# A minibinder against a putative nucleic acid-binding protein from Verrucomicrobiota

Target sequence, possibly a single domain of the protein: MVFFDTNILLYAGSNDPKDQEKKVVASDLISALDFSISSQVLQEFISNALGKKSLGLGESNITALIASLSEKQVVPVTLDLIRRAIILRRRFQLSHWDSTILAAAQELGCQTLYSEDFNHGQDYDGVQVVNPFR

Starting binder, 85 residues: MSLEEKVKKVRRKLTLFLFQGLSPKEILKKGEEFIREEFSNPKDKKDQKELIKEARKEVREIEKAMKKEEKEKKKEKKKKKKKKN

The two are predicted to dock like this:
Amino acid sequence: MVFFDTNILLYAGSNDPKDQEKKVVASDLISALDFSISSQVLQEFISNALGKKSLGLGESNITALIASLSEKQVVPVTLDLIRRAIILRRRFQLSHWDSTILAAAQELGCQTLYSEDFNHGQDYDGVQVVNPFR
Amino acid sequence: MSLEEKVKKVRRKLTLFLFQGLSPKEILKKGEEFIREEFSNPKDKKDQKELIKEARKEVREIEKAMKKEEKEKKKEKKKKKKKKN
Repeated sequence: MVFFDTNILLYAGSNDPKDQEKKVVASDLISALDFSISSQVLQEFISNALGKKSLGLGESNITALIASLSEKQVVPVTLDLIRRAIILRRRFQLSHWDSTILAAAQELGCQTLYSEDFNHGQDYDGVQVVNPFR
Repeated sequence: MSLEEKVKKVRRKLTLFLFQGLSPKEILKKGEEFIREEFSNPKDKKDQKELIKEARKEVREIEKAMKKEEKEKKKEKKKKKKKKN
């Protein structure tokens, strides 16, 4: 099982012509891998989908998407997760938001985090980041 | 690949189409095309029928979720209109 950062989902859904190459890469990952996300990642996707015309998603599509995701795929952001994120932020000099994504990947025991925003190839205590767009 | 793994692959493809904002009709059409192309080997023909059946089942659940939301929107509009009057 792998973990996706928000940018994987955003590129897969993007209708912006500038994103076409990244859209293909992200779409292949989503269709090929058993993946997980956090409730934070899902909320970020929903906020962008409802706020940006380039994604082309409506409320009905979002409702169907939520219904299609299993609870095992979506890690809730709990107080315990947030406490771990604070420790990870200090240890790895990450933003708070990146630290919560890393904490969620660790919670599920994911070995791989796909993201554009972390240092490609870096190991974060057993979670290796892969930037699939390099 | 087991039938269970093939079902998971199909479901991931349908989930991708949801992230892309496709309608239930488009999701089913593209899902059936994917199944026919991905599992085109003669050994897979029996599995194709079952995989298409699973895709149709998933699309029906998607449609149910969308219809339930539309009903809730109509109820909220009626409640707001009633309170204002």

The site combined a hydrophobic patch (target L9, I30, F45 and L65) with two more polar flanks, one running from S27 to F35 and the other from E59 to S68. Binder helix 1 met the patch and the first flank, while helix 3 lay along the second. All structures were predicted, and each effect on binding reflects how a computer model judged the interface, with nothing measured. Each round was compared with the template, meaning the best design up to that point.

## The hydrophobic patch and its rim

In round 1, F19I outperformed the starting design in silico. The phenylalanine, on helix 1, had rested against target L9, F45 and L65. Isoleucine kept F45 and L65 and exchanged L9 for A12 and I30, while binder R12 gained a hydrogen bond to the target L33 backbone. A compact, branched side chain may have fitted the patch better than a flat ring. This variant became the template.

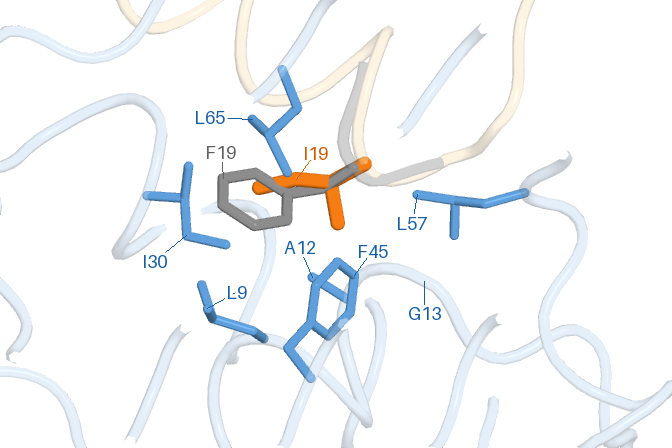
F19I is shown among target A12, I30, F45 and L65, with the old side chain gray, the new one orange and target residues blue. These views use one predicted model apiece and draw its polar contacts as dashes; the text counts only contacts that most of the models share.

G21T+E58L+E70K, in round 2, underperformed the template. Threonine, in the loop after helix 1, pressed against target G56 and L57, which glycine had only grazed. The two helix 3 changes made little or no contact. Binder I19 lost target I30 and F45, suggesting that added bulk at the rim had unseated it, although no change was tested alone.

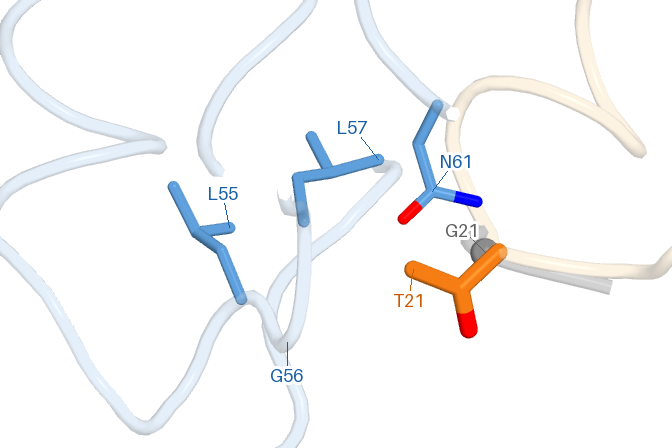
G21T is shown beside target G56, L57 and N61.

## Helix 1 along target S27 to F35

Round 3 introduced R12K+L16K+L22F, which underperformed by a wide margin. Binder R12 had hydrogen bonded to the backbone of target S31 and L33, and lysine traded those bonds for a salt bridge with D34. Binder K16 lost the leucine's contact with target I30, and I19 lost target F45. The loop's backbone bond to target N61 survived L22F.

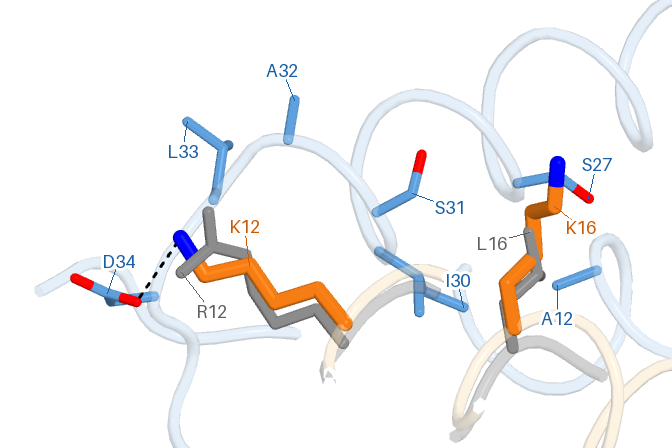
R12K and L16K are shown with target S27, I30, S31, L33 and D34.

L16F alone, in round 4, also fell far below the template in silico. Leucine had lain against target S27 and I30, but phenylalanine reached only S27. Its neighbors suffered too: binder I19 lost target I30 and F45, and binder Q20 lost its hydrogen bond to target S27. The ring was probably too bulky to let helix 1 sit closely.

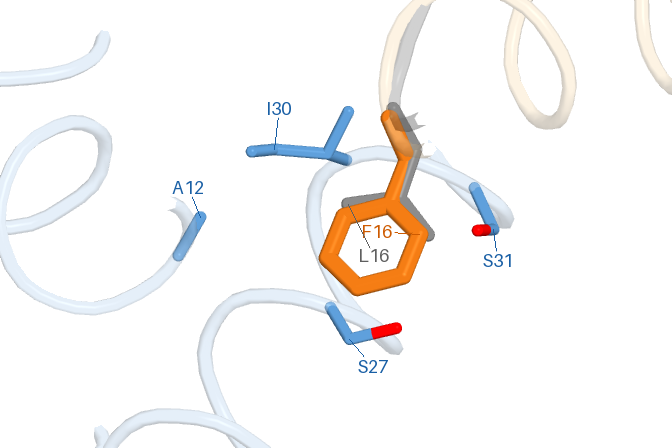
L16F is shown next to target S27, I30 and S31.

In round 5, T15Y+L16K+L22D underperformed. Tyrosine filled space that threonine had scarcely used, contacting target F35, L65, S68 and L69 and hydrogen bonding to the L65 backbone. However, binder K16 again missed target I30, D22 lacked the backbone bond to target N61, and R12 lost its bond to target L33. These losses apparently outweighed the added packing.

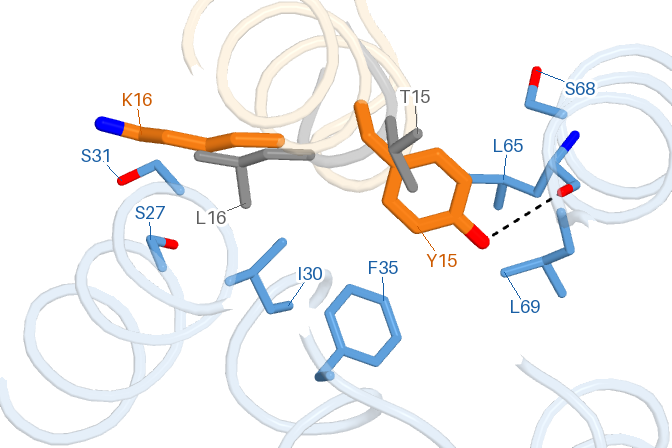
T15Y and L16K are shown with target S27, I30, F35, L65, S68 and L69.

A large drop in predicted performance followed R12E+L16H+E69K in round 6. The binder could not be placed reliably, so no new contacts could be read. Glutamate cannot donate arginine's hydrogen bonds and would bring a negative charge near target D34, one plausible cause.

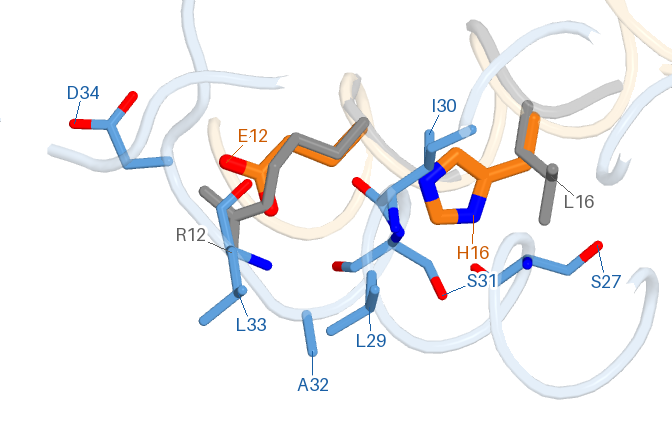
R12E and L16H, laid onto the template's pose, are shown near target I30, S31, L33 and D34.

R12H+L16A+M66S underperformed heavily in round 7. Histidine bonded to target D34 in place of the S31 and L33 backbone, and alanine kept target I30 but lost S27. On helix 3, serine gave up most of the methionine's contact with target S60, N61 and A64. Binder I19 lost target F45, and a new salt bridge from binder K8 to target D34 did not compensate.

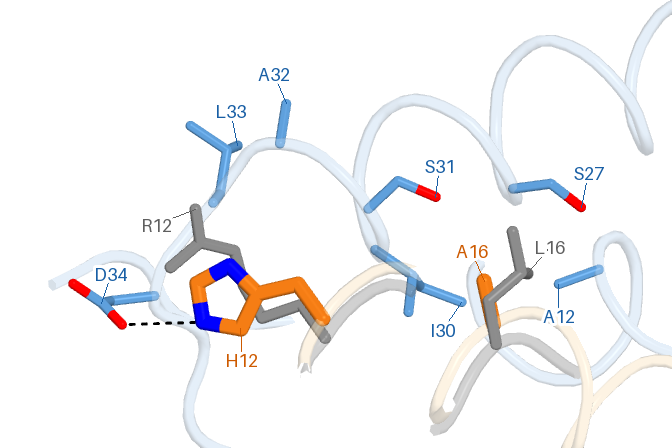
R12H and L16A are shown with target S27, I30, S31 and D34.

## Both flanks and the binder's outer surface

Round 8 tested K9R+Q20L+A65Q, which strongly underperformed in silico. Binder K9 and A65 had been marginal to the interface, whereas Q20 had hydrogen bonded to target S27, a bond leucine cannot make. That loss may have mattered, but the predicted placement was too uncertain to tell.

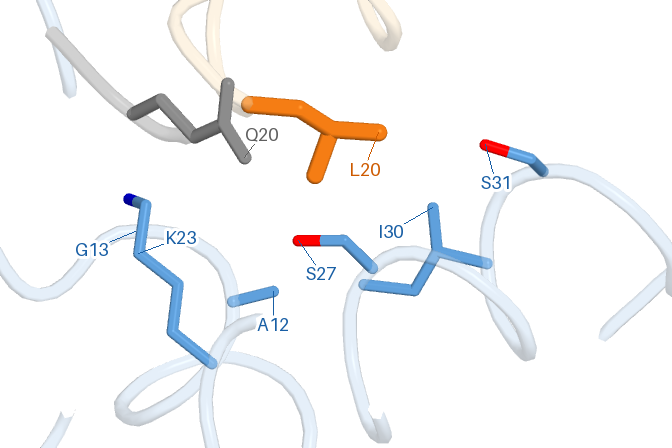
Q20L is shown with target A12, K23 and S27.

With R12M+T15N+L18W, round 9 likewise came out far behind the template. The binder adopted a different pose. Its residue 12 left target S31 and L33 for S68, L69 and S70, N15 lay against target A64, A67 and S68, and W18 added target S60 to the leucine's A64 contact. Losing the arginine's hydrogen bonds may have freed helix 1 to move, though the bulky tryptophan could also have displaced it.

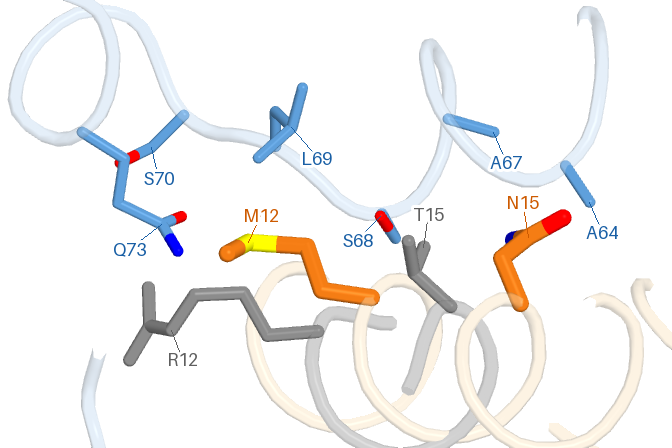
R12M and T15N are shown near target A64 and A67 to S70, with the old binder laid onto the new pose.

In round 10, T15I+L22M+E69H outperformed the template. Binder E69, on helix 3, had sat close to the like charge of target E59. Histidine hydrogen bonded to that glutamate and kept the contact with target T63, although binder K73 lost its salt bridge to E59. Binder I15 only brushed the surface around target L65, M22 preserved the backbone bond to target N61, and Q20 gained one to the target A12 backbone. Relief of charge repulsion was a reasonable explanation, but it was not isolated. All three changes were carried forward.

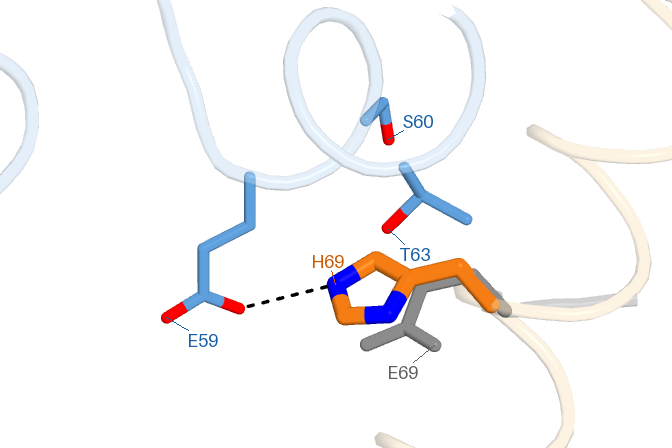
E69H is shown with target E59, S60 and T63.

K82P performed on a par with the template in round 11 and was not kept. Near the end of helix 3, neither residue made lasting contact with the target.

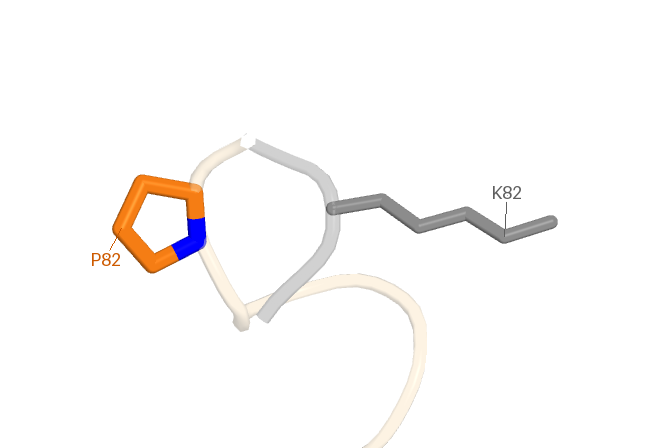
K82P is shown with the old binder laid onto the new pose and no target residue close enough to draw.

Round 12, K9E+R12K+L16W, underperformed markedly. Binder E9 stayed peripheral, and K12 replaced the arginine's bonds with one to the target A32 backbone and a salt bridge to D34. Tryptophan retained target S27 and I30, yet binder I19 lost target F45 and Q20 lost its bond to target S27. This echoed L16F and suggested that a large ring again crowded helix 1.

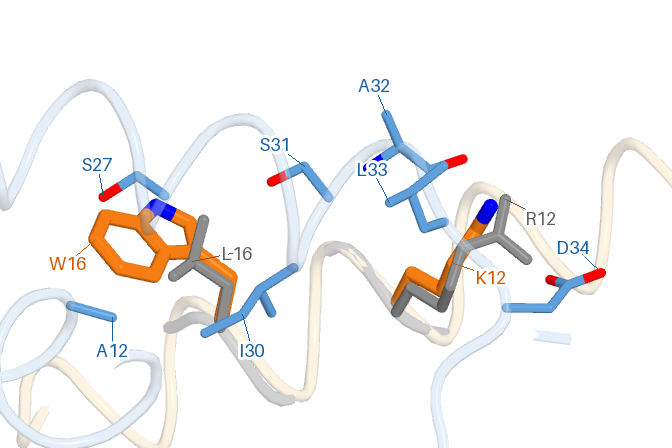
R12K and L16W are shown with target S27, I30, A32 and D34.

K30N+S40A+K46P left predicted performance essentially unchanged in round 13, and the template stood. These binder positions, in helix 2, the following loop and helix 3, had no sustained target contact before or after.

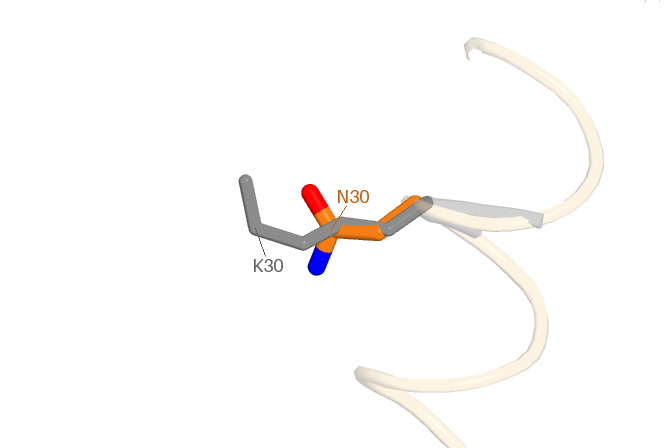
K30N is shown with no target residue near enough to draw.

## Helix 1 around target S27, I30 and S31

In round 14, L16F+Q20H+E58R underperformed substantially. Phenylalanine once more missed target I30. Histidine kept the glutamine's bond to target S27 but not its contacts with A12 and K23, while binder R58 bonded to the target A67 backbone. Binder I19 lost target F45 and L65, and M22 lost target N61. Given round 4, L16F alone could have explained the drop.

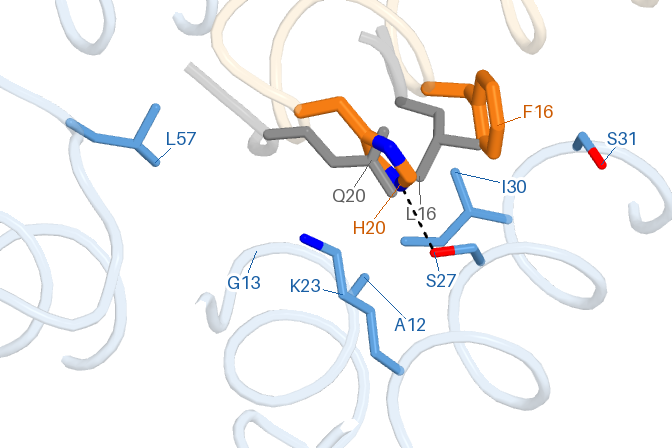
Q20H and L16F are shown with target A12, K23, S27 and I30.

R12I+L16F+A65M trailed the template badly in silico in round 15. Isoleucine touched target S31, L33 and D34 without the arginine's hydrogen bonds, and binder M65 reached target A67. Here F16 did contact target S27, I30 and S31, but binder I19 again lost target F45, and Q20 lost target K23 and S27. Contact at position 16 seemed of little use if its neighbors were dislodged.

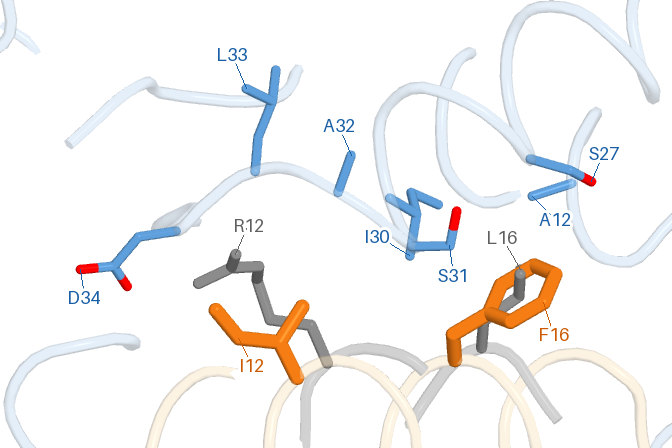
R12I and L16F are shown with target S27, I30, S31, L33 and D34.

Round 16 brought R11H+L16A+L18G, and the variant underperformed sharply. Binder position 11 remained off the interface. Alanine only skimmed target S27 and I30, glycine largely gave up the leucine's packing on target A64, and the binder's bonds to target A12 and N61 disappeared. Too little hydrophobic surface probably remained, and glycine may also have loosened the helix.

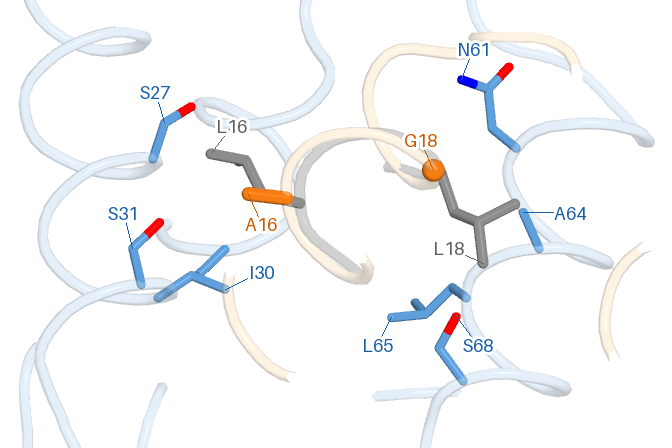
L16A and L18G are shown with target S27, I30, N61 and A64.

K9R+K13Q+L16V outperformed the template in round 17. Both lysines had made only glancing contact with target S31. Binder R9 now hydrogen bonded to its backbone and side chain and lay against target A32, while binder Q13 also bonded to S31. Valine kept target S27 and I30 and added S31, with no contacts lost elsewhere. A compact hydrophobe may have let the polar groups close around the serine, though the contributions were not separated. This became the new template.

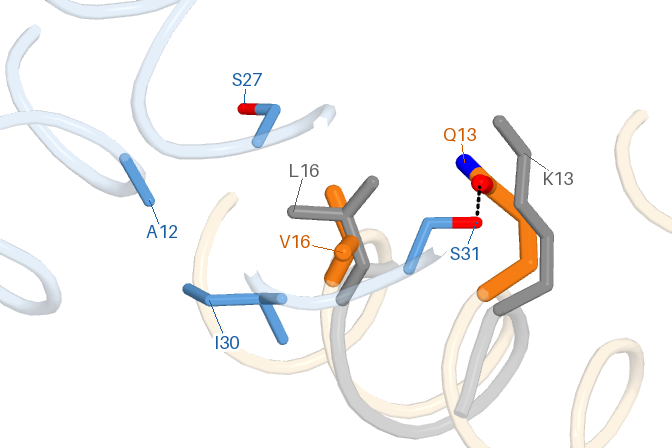
L16V and K13Q are shown with target S27, I30 and S31.

In round 18, R9H roughly matched the template and was not adopted. Histidine kept the bond to the target S31 backbone but lost the side-chain bond and the A32 contact, so those two appeared dispensable.

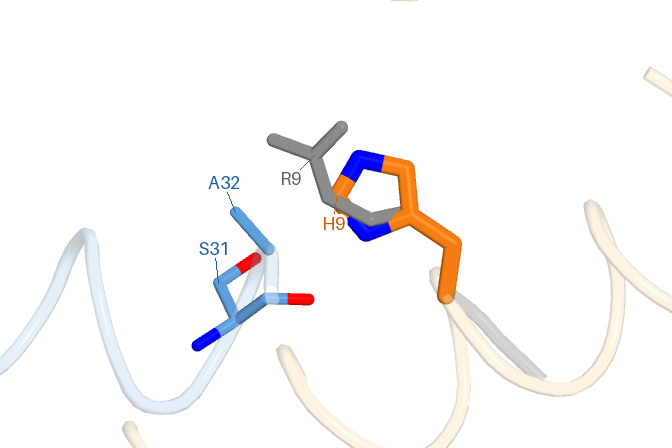
R9H is shown beside target S31 and A32.

## The interface as a whole

The best design came from round 17 and carried K9R+K13Q+T15I+L16V+F19I+L22M+E69H. It far outperformed the starting binder in silico, and its interface was predicted with confidence.

Final sequence: MSLEEKVKRVRRQLIVFLIQGMSPKEILKKGEEFIREEFSNPKDKKDQKELIKEARKEVREIEKAMKKHEKEKKKEKKKKKKKKN

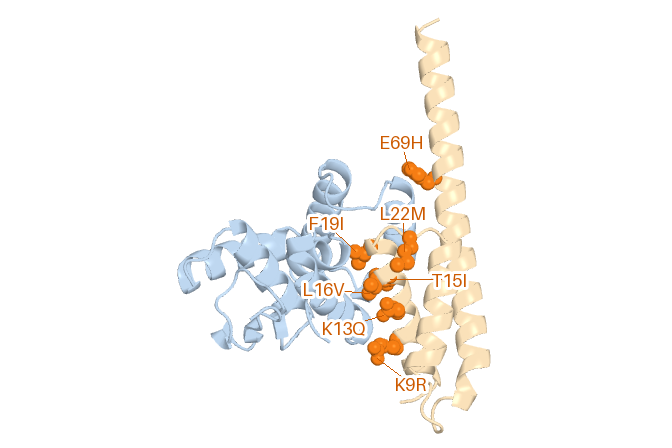
The final complex is shown with the target pale blue, the binder pale orange and side chains that differ from the start as orange spheres.

The predictions favored compact aliphatic residues at the center of helix 1: isoleucine at binder position 19 against target A12, F45 and L65, and valine or leucine at 16 against target S27 and I30. Around them, they favored hydrogen bond donors, with arginine at 12 for the target S31 and L33 backbone, arginine or histidine at 9 and glutamine at 13 for S31, and glutamine at 20 for target S27 and A12. On the other flank, the best design kept binder L18 and M66 against target A64, a backbone bond from 22 to target N61 and a bond from E70 to target S60, with histidine at 69 facing target E59.

The clearest thing to avoid was a bulky ring at binder position 16. Variants with lysine or alanine there, or without R12, also underperformed, although always alongside other changes. New salt bridges to target D34 never rescued a variant, and losing the contact between binder I19 and target F45 was a recurring mark of weaker predicted binding.